Substitutions in a minibinder against a Stenotrophomonas STAS/SEC14 domain protein

The starting design was a helical minibinder of 71 residues, modelled against a STAS/SEC14 domain-containing protein from Stenotrophomonas. It sat on a largely helical surface of the target, mainly through its third helix and the preceding loop. All structures here were predicted, and every statement about binding was computed from their interfaces rather than measured.

Target sequence: MGLVINEAVVLRAVFHGAVDAHQIRYWLDRVQALIDAHRPFYFVASTAPGATFCDDYRALQAVWYKQYKAAFRRYCRGLVRIASDAADQQRLDTPALHAAWAVPYFVTADAGAGMRWIGEHLEQADAH

Starting design: GVLPLEEVIEILADGRLEEAFDAAEKFIKKKRREDGDSGEYSFLLDDVIEARKTGINAKSKLRKILEAFRQ

Backbone model:
Amino acid sequence: MGLVINEAVVLRAVFHGAVDAHQIRYWLDRVQALIDAHRPFYFVASTAPGATFCDDYRALQAVWYKQYKAAFRRYCRGLVRIASDAADQQRLDTPALHAAWAVPYFVTADAGAGMRWIGEHLEQADAH
Amino acid sequence: GVLPLEEVIEILADGRLEEAFDAAEKFIKKKRREDGDSGEYSFLLDDVIEARKTGINAKSKLRKILEAFRQ
Repeated sequence: MGLVINEAVVLRAVFHGAVDAHQIRYWLDRVQALIDAHRPFYFVASTAPGATFCDDYRALQAVWYKQYKAAFRRYCRGLVRIASDAADQQRLDTPALHAAWAVPYFVTADAGAGMRWIGEHLEQADAH
Repeated sequence: GVLPLEEVIEILADGRLEEAFDAAEKFIKKKRREDGDSGEYSFLLDDVIEARKTGINAKSKLRKILEAFRQ
């Protein structure tokens, strides 16, 4: 065949200000909707300086992750973490976090590099 | 309390599997708290719990997860 078309959804989540439980449920619902529709996706996440998270957001995520971990790993083709600085990049770019996500995982302080990385992975999916 | 990583690895290497799983779960929960309660360590914790529940390749799976924390 002389033509290959690949497409994927990119979810870009920017956490800023006071993030409450309603907003956490909202982004989890958006990921869940892609999973339920069987749509592969890339997830790009960053946290703005000064952002705070409500006290119960860990419990919300933990319940969701327990239910959706396998499906997340199946449909998420890559996760990009946009680090705010070098210390944040060191905190995020560890073998333990690579193992925790178990999807292709890229940490960068440069959002442009993150988008290029996604493009490269989309091209690799074409080669198969 | 929470045992240091190398002690947990030693318990596992000694074949004390239940004790190693107990210690590993506590260690990963502590790491989750230290990392701002990030949800991604919940994936690892669930992987440990699943390996313990099924028993399939439990020692090797737990060792691999613990080794990721050494780096």

The binder's F43 lay among target residues Y65, K69, F72, A100 and W101, with its neighbors Y41 and L44 on nearby nonpolar side chains. Around them, the binder's D35, E40, D46, D47 and E50 formed salt bridges with target lysines and arginines. Its C-terminal end rested on target P95 and A96. Each variant was made from the running best, initially this design, and compared with it.

The first variant carried F69L, in the binder's fourth helix, where the phenylalanine had rested against target A96. It was predicted to bind more weakly, and could not be placed reliably on the target. The aromatic ring may have supported this end of the binder in a way that leucine could not.

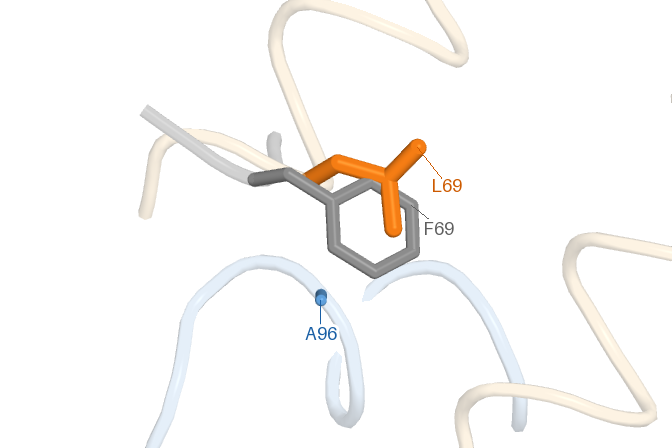
F69L beside target A96, overlaid on the earlier pose, with the old side chain in gray, the new one in orange and target residues in blue. Dashes in these pictures mark polar contacts in a single prediction; the text goes by what most predictions agree on, which may be fewer bonds.

F43R put arginine in place of the third-helix phenylalanine that touched target Y65, K69, F72, A100 and W101. This variant came out behind in the prediction. No dependable pose emerged, but a positive charge would plausibly be unwelcome among aromatic rings and next to a lysine.

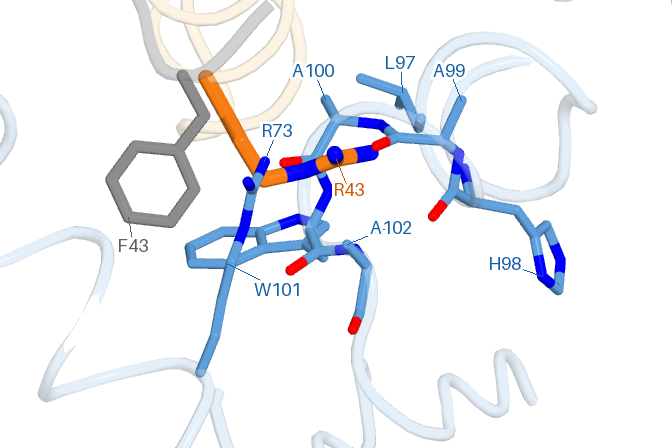
F43R laid onto the earlier pose, near target R73, L97, A100 and W101.

E40D shortened a loop residue that formed a salt bridge with target R81 and lay against target L97 and W101. Predicted binding became much tighter, making this the running best. Aspartate kept the R81 and L97 contacts but left W101. The binder's F43 traded target A100 for R73, and its L44 lost target A99. The shorter acid may have let the loop sit better while preserving the charge pair, though the contacts alone did not explain so large a gain.

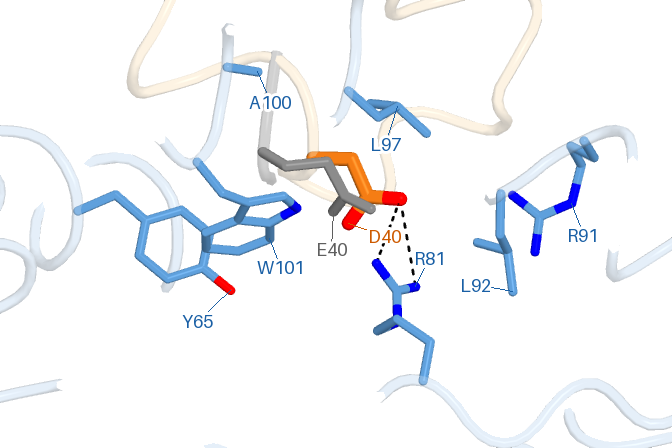
E40D with target residues including R81, L97 and W101.

G39F and D46S were tried together. The loop glycine had only grazed target Q61 and Y65, while the third-helix aspartate had a salt bridge to target K69. The pair fell far behind in the prediction. The new phenylalanine reached target W27, Y57, Q61 and W101, and serine formed a hydrogen bond with K69. Added contact was evidently not enough: the bulky ring, the lost charge pair or both could have been responsible.

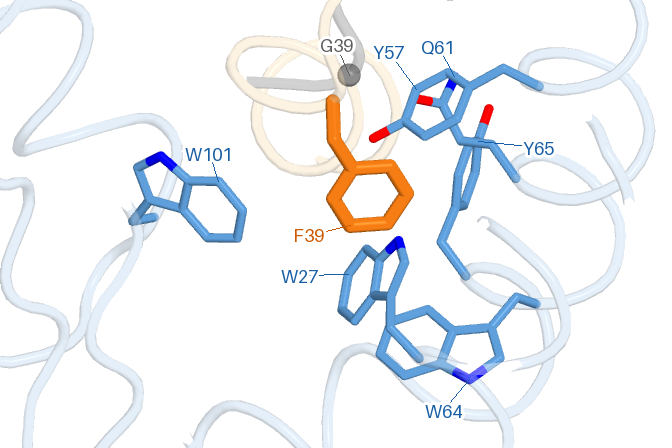
G39F among target W27, Y57, Q61, W64, Y65 and W101.

F43M replaced the binder ring that now lay against target Y65, K69, F72, R73 and W101. The prediction was for weaker binding. Methionine retained all of these but R73. Elsewhere, binder L44 regained target A99, while target R58 lost its hydrogen bonds with the backbone at binder G36 and D37 and ended up near binder R32. A flexible chain probably filled this aromatic site less well than a flat ring.

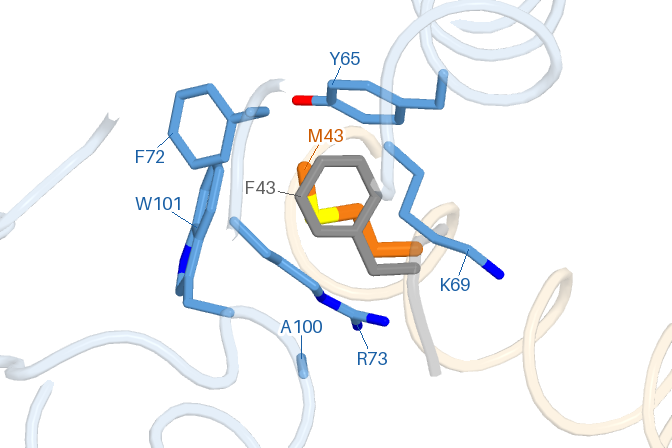
F43M surrounded by target Y65, K69, F72, R73 and W101.

Another variant combined D40Y with D46E, changing the aspartates paired with target R81 and K69, respectively. It was predicted to bind far more weakly, and its position on the target was uncertain. Tyrosine removed the charge facing R81, a likely cost, although the longer acid at binder position 46 could also have contributed.

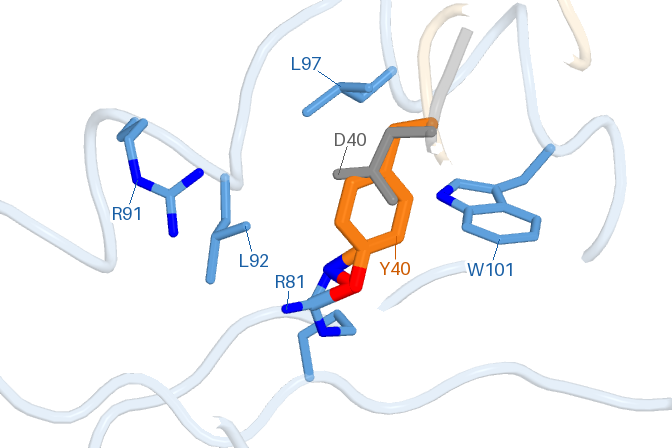
D40Y near target R81, R91, L92, L97 and W101.

G39Q and L44M altered the loop glycine that skimmed target Q61 and Y65 and the third-helix leucine that touched target A100. Together they came out ahead in the prediction, and both were carried forward. Glutamine lay against target R58, Q61 and Y65, while methionine covered A99 as well as A100. Each seemed to fill space left open before, but their shares of the gain could not be separated.

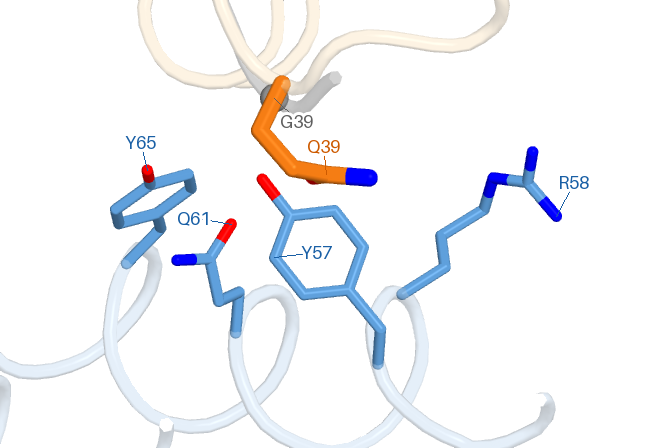
G39Q alongside target Y57, R58, Q61 and Y65.

D47Y exchanged a third-helix aspartate that bridged to target K69 and R73 for tyrosine. Much weaker binding was predicted, with no trustworthy arrangement of the complex. A large neutral ring presumably could not stand in for a compact acid between these positive side chains.

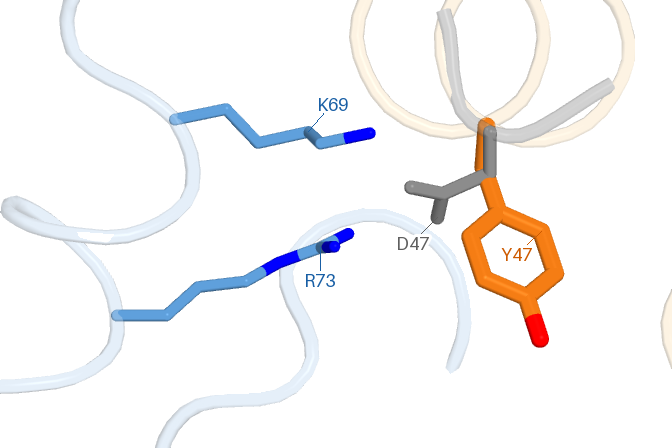
D47Y superimposed on the earlier pose, with target K69 and R73.

D40F, on its own, changed the loop aspartate that paired with target R81 and touched target L97. The variant came out far behind in the prediction and had no well-defined pose. Although phenylalanine might seem a good partner for leucine, the result suggested that this spot needed the negative charge, the small size or both.

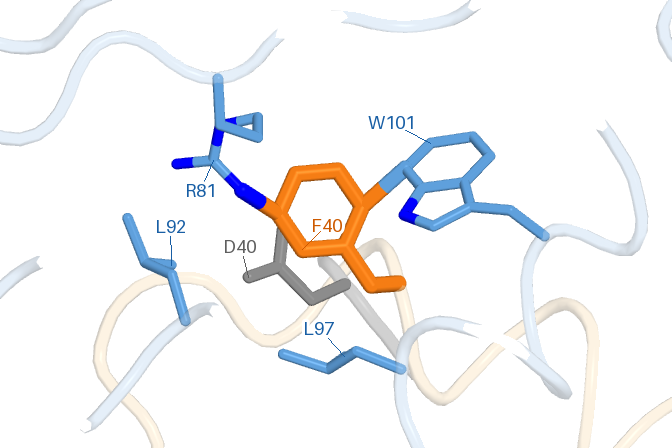
D40F next to target R81, L92, L97 and W101.

K53E reversed the charge of a third-helix residue that had no consistent contact with the target. This variant was predicted to bind more tightly and became the running best. The glutamate formed a salt bridge with target K66. Binder D46 now paired with K66 too, and binder D35 gained a backbone hydrogen bond with target R91. Extending the helix's acidic face toward another target lysine was the likely benefit.

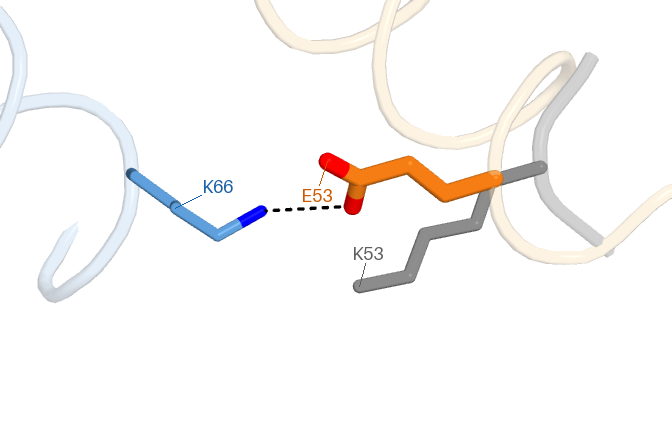
K53E and target K66.

Y41V put a small branched side chain in place of the loop tyrosine that leaned on target L97. Computed binding weakened sharply, and the binder's placement became unreliable. Valine may have been too short to cover the leucine, or its branching may have disturbed the loop.

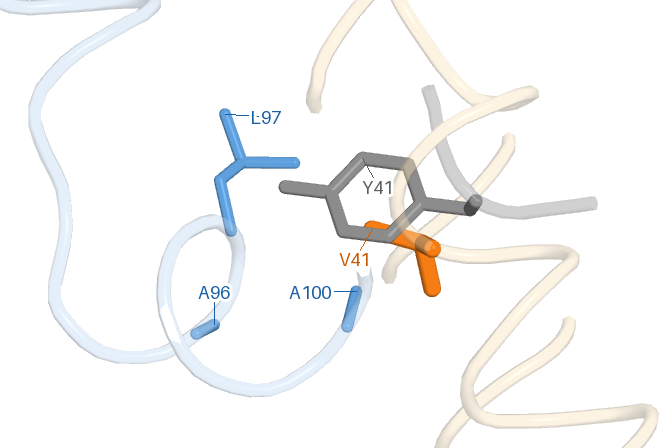
Y41V beside target A96, L97 and A100.

Q39G and M44L restored the starting residues at both positions. In the running best, the glutamine touched target W27, Y65 and W101 and formed a hydrogen bond with Y65, while the methionine lay over target A99 and A100. The reversal landed far behind in the prediction. Glycine made only glancing contact and leucine lost A99. Binder D35 also lost its backbone hydrogen bond with target R91, though binder F43 picked up target R73. This supported the value of the glutamine and methionine together, again without separating them.

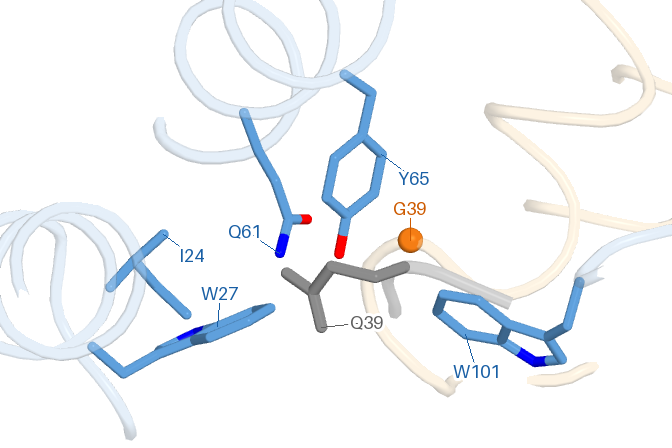
Q39G with target I24, W27, Q61, Y65 and W101.

D35N neutralized a second-helix residue that held target R91 through a salt bridge and a backbone hydrogen bond. Predicted binding was essentially unchanged, so the running best kept aspartate. Asparagine preserved the hydrogen bond without the salt bridge, and binder D37 gained contact with target F53. Either this charge pair contributed little or the new contact offset its loss.

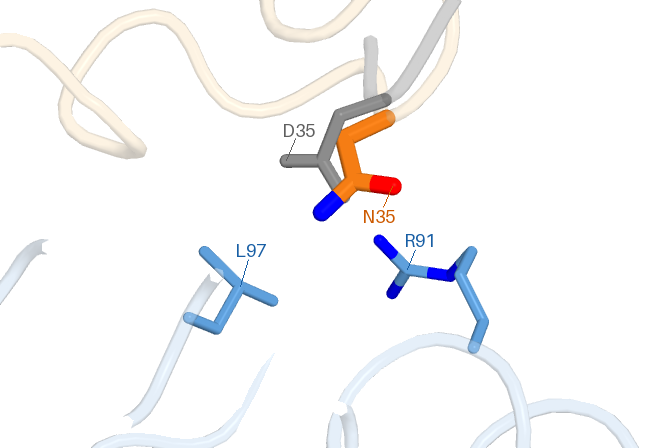
D35N near target R91 and L97.

D40F and D46L made two binder acids nonpolar, the first having paired with target R81 and the second with target K66 and K69. The combination was predicted to bind much more weakly, and no credible pose was found. D40F alone had already been costly in an earlier design, so any further harm from the leucine could not be judged.

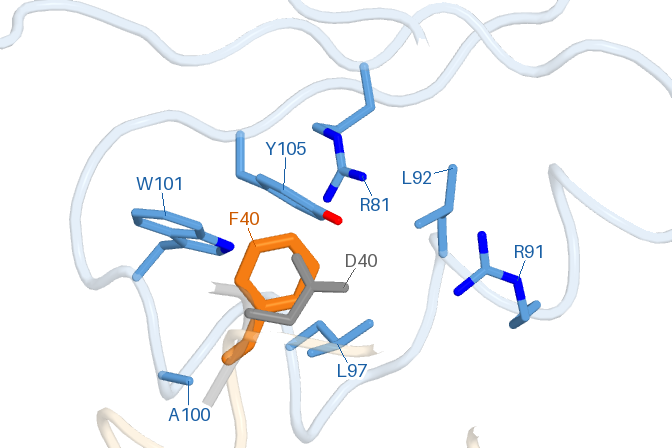
D40F amid target residues including R81, L97, W101 and Y105.

Y41A and F43Q removed two binder rings, the tyrosine on target L97 and the phenylalanine then set among target W64, Y65, K69, F72 and W101. In the prediction this variant trailed by a wide margin, with its docking left unresolved. Loss of nonpolar packing was the probable cause, in keeping with the earlier single substitutions at both positions.

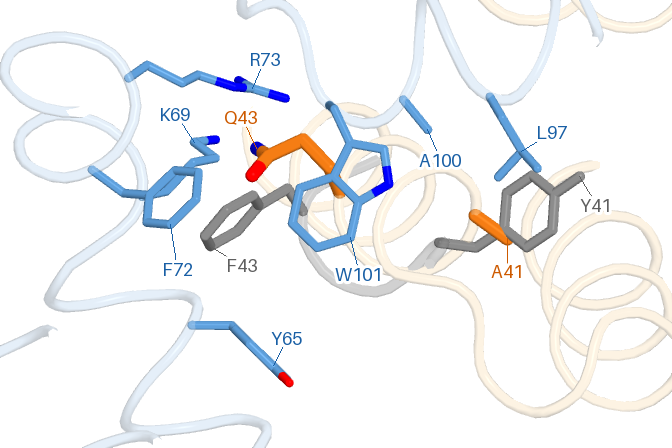
F43Q and Y41A overlaid on the earlier pose, with target Y65, K69, F72, L97 and W101.

M44Q swapped the methionine over target A99 and A100 for a polar side chain of similar length. It came out far behind in the prediction. Glutamine touched only A100, and its amide was probably a poor match for the alanines' methyl groups. This showed that binder position 44 mattered in its own right, though not how methionine alone compared with leucine.

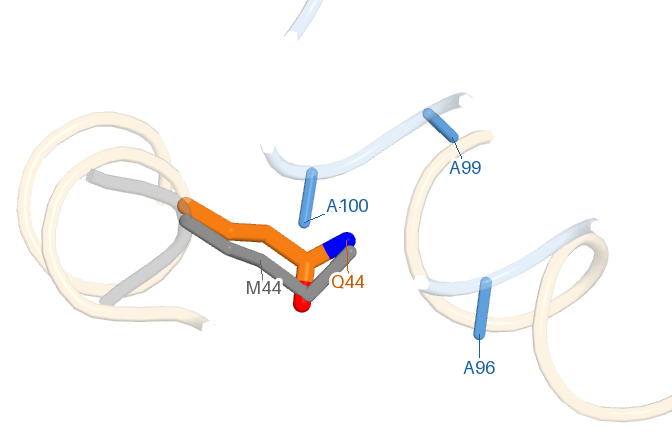
M44Q against target A96, A99 and A100.

R32Q removed a positive charge in the binder's second helix that sat close to the likewise positive target R58. The two designs came out about level in the prediction, and the substitution was not kept. Glutamine made no lasting target contact, while binder Q39 lost its contact with target W27 and its hydrogen bond to target Y65. The repulsion may have been minor, or its relief may have been cancelled by those losses.

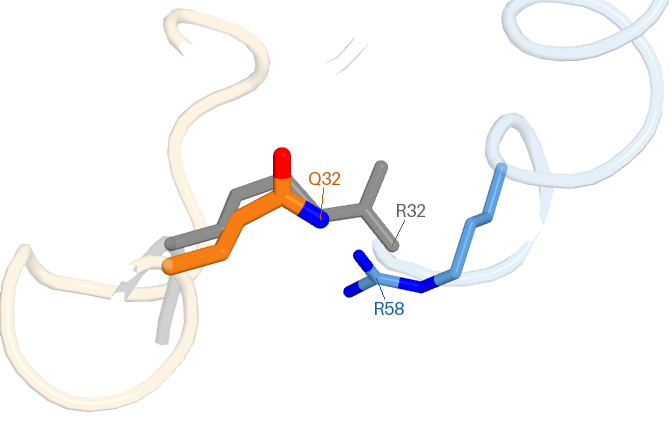
R32Q and target R58.

The best design overall carried G39Q, E40D, L44M and K53E. It was predicted to bind far more tightly than the starting design, with a confidently modelled interface.

Final design: GVLPLEEVIEILADGRLEEAFDAAEKFIKKKRREDGDSQDYSFMLDDVIEARETGINAKSKLRKILEAFRQ

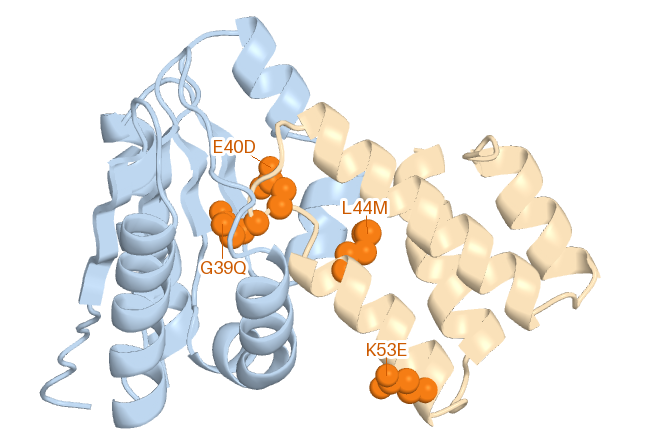
The whole final complex, with the target in pale blue, the binder in pale orange and side chains that differ from the start as orange spheres.

The predictions favored a binder with a nonpolar center flanked by acids. At binder position 43, phenylalanine suited the site formed by target W64, Y65, F72 and W101 better than methionine or arginine did. Position 41 preferred tyrosine to valine against target L97. Position 44 did well with a long nonpolar methionine over target A99 and A100, accompanied by glutamine at binder position 39 beside target Y65.

Among the binder's acids, the predictions favored a short aspartate at position 40 facing target R81, aspartate at 47 facing target K69 and R73, and glutamate at 53 facing target K66. Binder D46 and E50 also met this basic patch, but the former was never changed alone and the latter never changed at all. The charges at binder positions 32 and 35 could each be removed with little predicted effect. The changes to avoid were replacing the acids at 40 or 47 with aromatic rings, giving up the rings at 41 or 43, and putting a polar amide at 44.